Design review of a minibinder against a WbuC family cupin fold metalloprotein

Target, a cupin fold metalloprotein of the WbuC family: MIKITDKLMNTLSSKAKTSVRKRCNYNFHNSNSDCIQRFLNVAEPDTYVRSHKHENPDKIEIFLILKGRVLVIEFDDDGKITDHIILDSEKGNNGVEISPKTWHSFIVLKEGSVLYEIKEGPYIMETDKIFAEWAPEEGTKEAQKFNEKILSNLKIHLS

Starting binder, 86 residues: MTYSPRERRQFELGQRNLRELIAEVAGDGERAAAVEALLARIEARYAAGTFSGKDAFAAQDILFRYLPVDQRDDMLEFNELVGDQT

The binder's third helix lies against the target loop around Asn30 and Asn32. Its fourth helix meets the target's Tyr26, on a strand, and Leu12 and Lys15, on a helix. Its C-terminal tail reaches the target's Arg21, Phe39 and Tyr123. All structures and outcomes here are model predictions, not experimental results. Each mutant is made from the current lead, which at first is the starting binder.

E80D shortens the binder's Glu80, which hydrogen bonds from the fourth helix to target Ser19. The predicted interface is worse than that of the current lead. The mutant cannot be placed reliably on the target; the shorter side chain may fall short of Ser19.

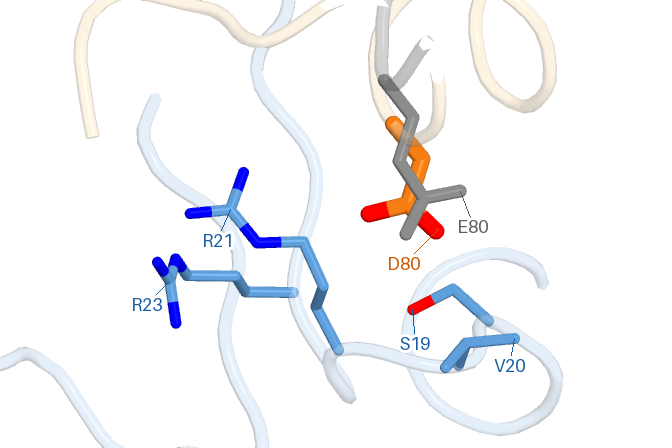
E80D, with the old side chain in gray, the new one in orange, and target Ser19, Val20, Arg21 and Arg23 in blue. Dashes in these pictures mark polar contacts in a single prediction; the text follows the consensus of the predictions, so the two can differ.

F57M replaces a third-helix ring that rests against target Asn32 and Tyr123. With this change, the binder is predicted to bind less tightly. No dependable complex emerges, and flexible methionine may be a poor substitute for a flat ring.

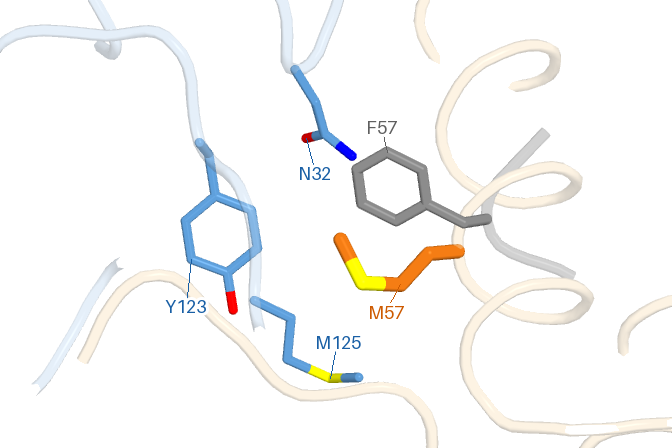
F57M beside target Asn32, Tyr123 and Met125.

E80N puts a shorter, neutral amide in place of the glutamate bonded to target Ser19. The modelled complex is far looser than with the current lead. Its geometry is uncertain, but the larger loss than with aspartate suggests that charge matters here.

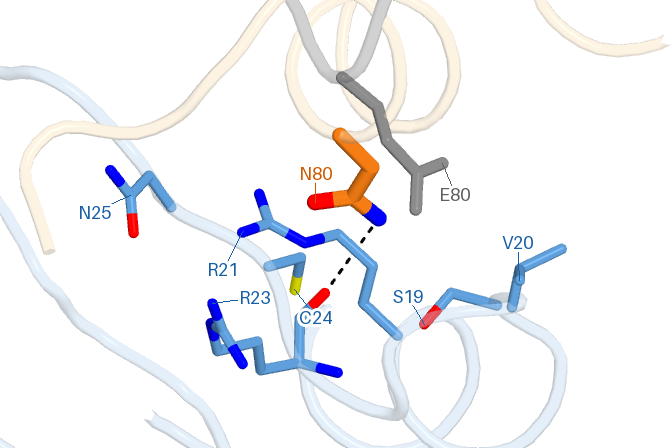
E80N among target Ser19, Arg21, Cys24 and Asn25.

F57L exchanges the ring lying on target Asn32 and Tyr123 for a branched aliphatic side chain. This mutant suffers a large loss of predicted affinity. Like the methionine mutant it has no settled placement, which suggests that hydrophobicity alone is not enough.

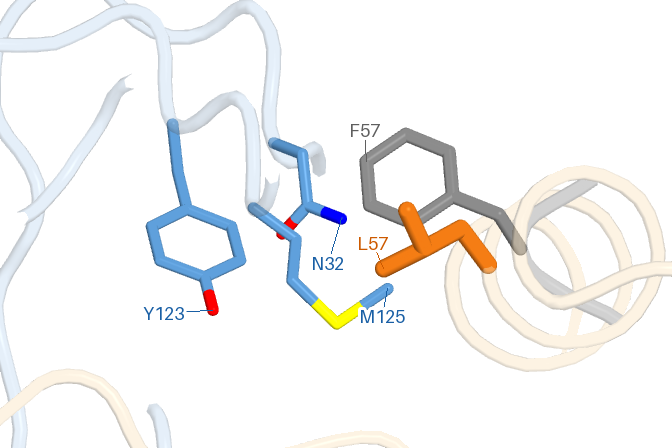
F57L beside target Asn32, Tyr123 and Met125.

E80Y swaps the binder's partner for target Ser19 for a bulky aromatic residue. Placed in the current lead, it shifts predicted binding very unfavorably. No trustworthy contacts are available, though the result again fits a preference for an acid.

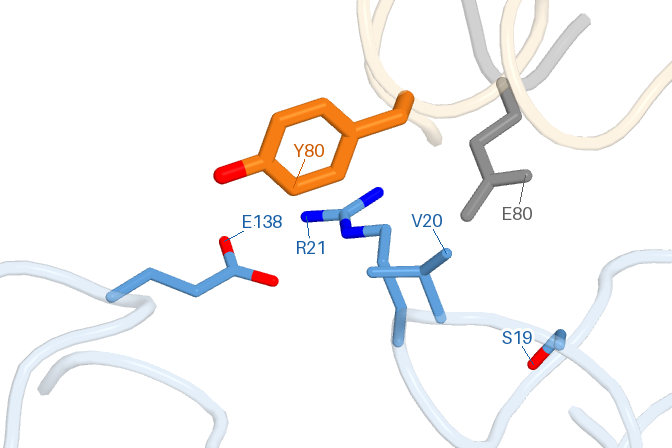
E80Y near target Ser19, Val20, Arg21 and Glu138.

G83T adds a side chain at the binder's Gly83, a tail residue that only grazes target Tyr123 and Met125. The predicted interface is far better than that of the current lead, and the change is carried forward. Thr83 packs against target Tyr123. Elsewhere, binder Phe64 gains contact with target Ser31 and binder Leu76 with target Cys24 and Tyr26, while Glu80 loses its bond to target Ser19. Threonine probably helps by adding surface and restricting a flexible backbone.

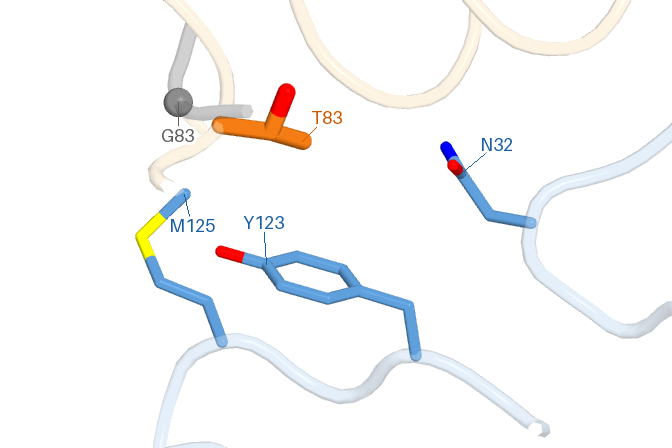
G83T with target Asn32, Tyr123 and Met125.

F64L trims the third-helix ring that spans target Asn27 and the loop from His29 to Asn32. With leucine there, the binder is expected to bind far less tightly. Its position becomes uncertain, plausibly because leucine cannot cover so broad a patch.

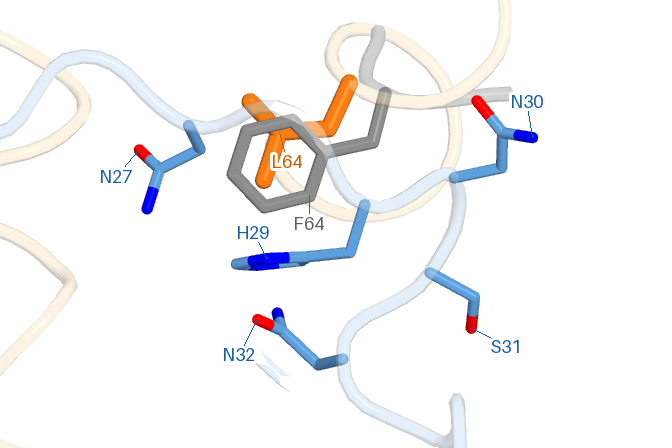
F64L laid onto the earlier design's pose, with target Asn27 and His29 through Asn32.

V35A shrinks the binder's Val35, a second-helix residue with no consistent target contact. The computed complex is far looser than with the current lead. It has no reliable arrangement, and contacts do not explain the loss; valine may support the binder's own fold.

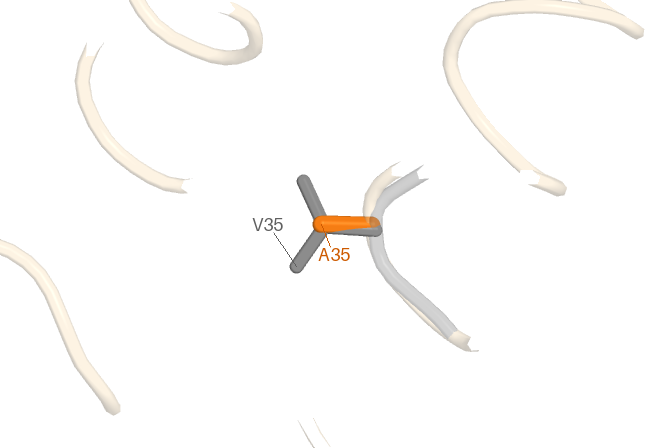
V35A laid onto the earlier design's pose, with no target residue close enough to draw.

Q60H replaces the third-helix glutamine that hydrogen bonds to target Asn32. The mutant loses much of its predicted affinity. No clear binding mode results, and a rigid imidazole may fit this loop less readily than a flexible amide.

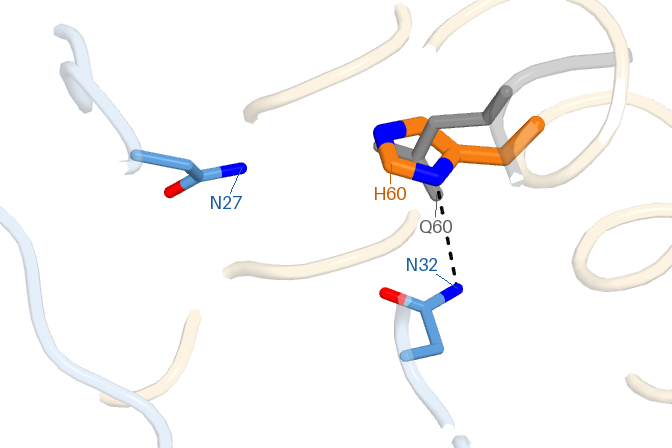
Q60H beside target Asn27 and Asn32.

D84E lengthens the tail's Asp84, which forms a salt bridge with target Arg21 and uses its backbone to bond to target Tyr123 and Lys129. In the current lead, this shifts computed binding sharply for the worse. The new contacts are unresolved, but since charge is preserved, side-chain geometry is the likely cause.

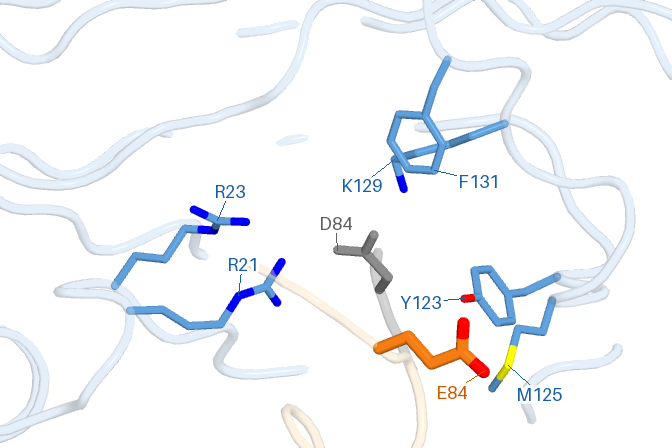
D84E laid onto the earlier design's pose, near target Arg21, Tyr123 and Lys129.

D73L replaces a fourth-helix aspartate that merely brushes target Thr11, Leu12, Lys15 and Tyr26. The modelled interface is better than that of the current lead, and the change is kept. Leu73 settles against target Thr11, Leu12 and Tyr26, a largely nonpolar patch that probably suits leucine better than a charged group. The gain comes although binder Leu76 leaves target Cys24 and binder Gln85 loses hydrogen bonds to target Lys119 and Lys129.

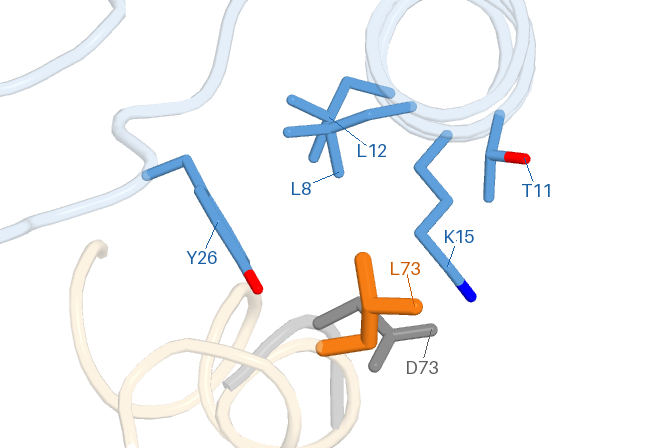
D73L facing target Leu8, Thr11, Leu12, Lys15 and Tyr26.

Q60H is now made alongside Leu73, again replacing the amide bonded to target Asn32. With it, the binder is predicted to bind far less tightly. His60 keeps that hydrogen bond, but binder Asp61 loses its bonds to target Ser31 and the Asn32 backbone, and binder Phe64 leaves target Asn30. Binder Glu80 gains contact with target Cys24. Histidine seems to unsettle its neighbors even when its own bond holds.

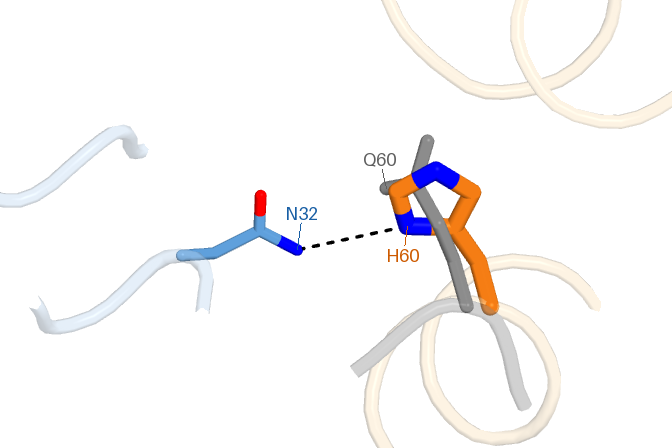
Q60H beside target Asn32.

F64Y adds a hydroxyl to the ring covering target Asn27 and His29 through Asn32. The predicted complex is looser than with the current lead. Tyr64 retains all that packing and adds a hydrogen bond to target Asn27, so the contacts do not explain the loss. Partly burying the hydroxyl may cost more than the bond returns.

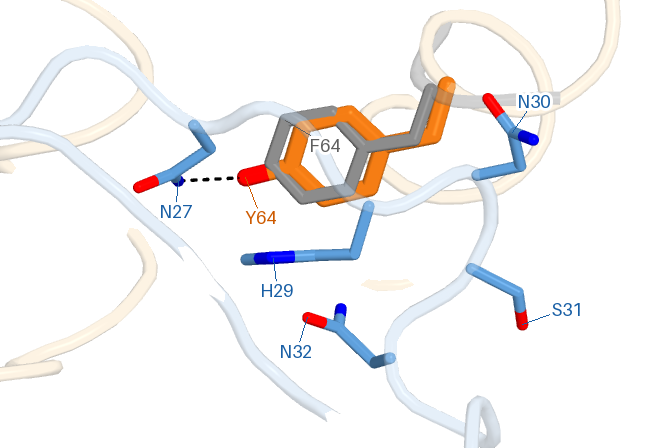
F64Y against target Asn27 and His29 through Asn32.

Q85Y enlarges the tail's Gln85, which hydrogen bonds to target Gln37, lies against target Phe39 and Tyr123, and bonds through its backbone to target Lys119. This mutant loses predicted affinity. Tyr85 keeps the aromatic contacts but bonds to target His29 and Asn32 instead, while binder Thr86 loses its hold on target Asn25 and Asn41. The larger side chain probably displaces the end of the tail.

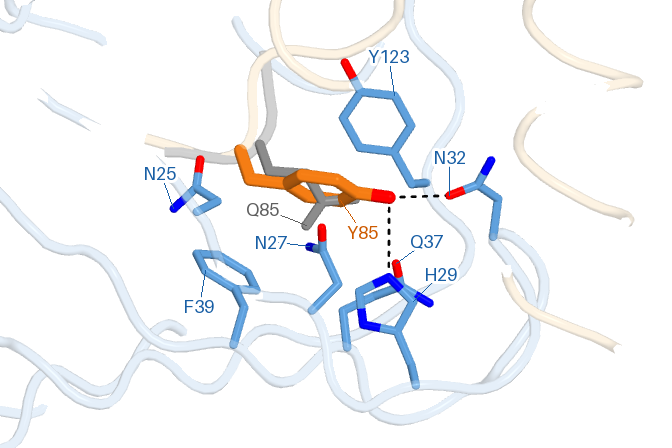
Q85Y among target His29, Asn32, Gln37, Phe39 and Tyr123.

L76V+N79D alters two fourth-helix residues: Leu76, which touches target Leu12, Lys15 and Tyr26, and Asn79, which hydrogen bonds to target Asn27. Placed in the current lead, the pair shifts predicted binding favorably, and both changes are carried forward. Val76 trades target Leu12 for Cys24, and Asp79 keeps the bond to target Asn27. Binder Leu73, Glu80 and Gln85 gain contacts with target Lys15, Cys24 and Asn25, respectively. Binder Val69 stops packing against target Tyr26, and the tail loses hydrogen bonds to target Lys119, from the Gln85 backbone, and Asn25, from Thr86. The helix may seat better, but neither change can be credited alone.

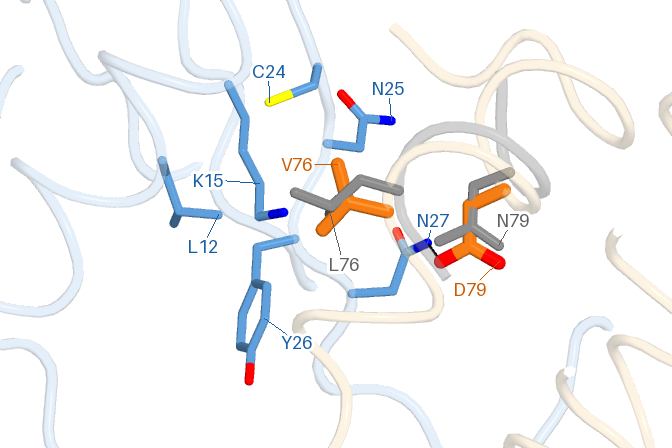
L76V+N79D with target Leu12, Lys15 and Cys24 through Asn27.

Q60H is next combined with Val76 and Asp79, in a lead whose Gln60 still bonds to target Asn32. The computed interface is far worse than that of the current lead. His60 scarcely reaches target Asn32, binder Phe57 comes off target Tyr123, and binder Asp61 loses its bond to the target's Asn32 backbone. This again suggests that histidine disturbs the seating of the third helix.

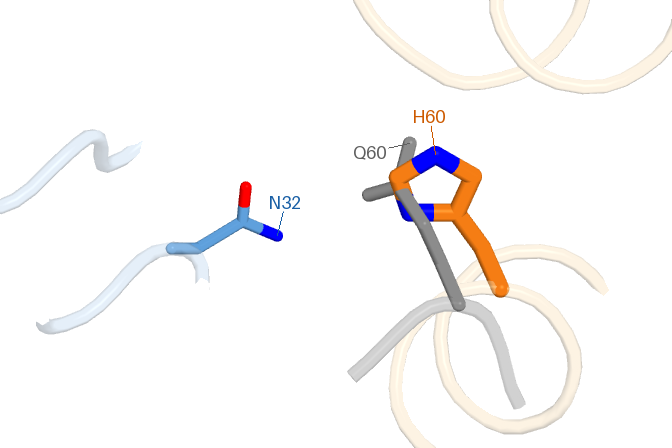
Q60H next to target Asn32.

E80D shortens a glutamate that now forms a salt bridge with target Arg21, touches target Cys24 and bonds to the backbone of target Asn25. With this change, the binder is predicted to bind about as tightly, and the current lead stays. Asp80 keeps only the salt bridge, while binder Val69 regains packing against target Tyr26. Either acid can apparently reach Arg21, which may explain why a change that hurts the starting binder is tolerated here.

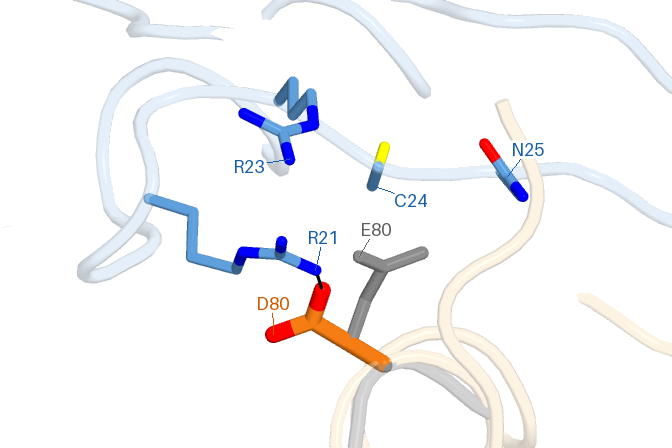
E80D near target Arg21, Arg23, Cys24 and Asn25.

The best design is G83T+D73L+L76V+N79D, which has a confidently modelled interface and is predicted to bind far better than the start: MTYSPRERRQFELGQRNLRELIAEVAGDGERAAAVEALLARIEARYAAGTFSGKDAFAAQDILFRYLPVDQRLDMVEFDELVTDQT

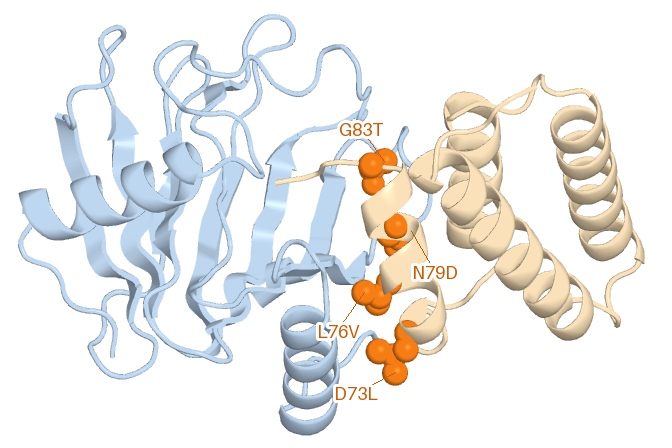
The whole final complex, with the target in pale blue, the binder in pale orange and the side chains that differ from the start as orange spheres.

Against the target loop around Asn32, the predictions favor a binder with phenylalanine at 57 and 64 and glutamine at 60, supported by Asp61. Against target Tyr26 and the neighboring helix, they favor nonpolar Leu73, with Val76 and Asp79 taken as a pair. The binder's Val69 and Arg72 also contact Tyr26 but are untested. Binder position 80 does best with an acid, ultimately paired with target Arg21, and glutamate is the safer choice. In the tail, the predictions favor Thr83 against target Tyr123, the short acid Asp84 near target Arg21 and Lys129, and Gln85 bonded to target Gln37.

They argue against methionine or leucine at binder position 57, histidine at 60, leucine or tyrosine at 64, asparagine or tyrosine at 80, glutamate at 84 and tyrosine at 85. They also favor keeping the binder's Val35 over alanine, even though it makes no steady contact with the target.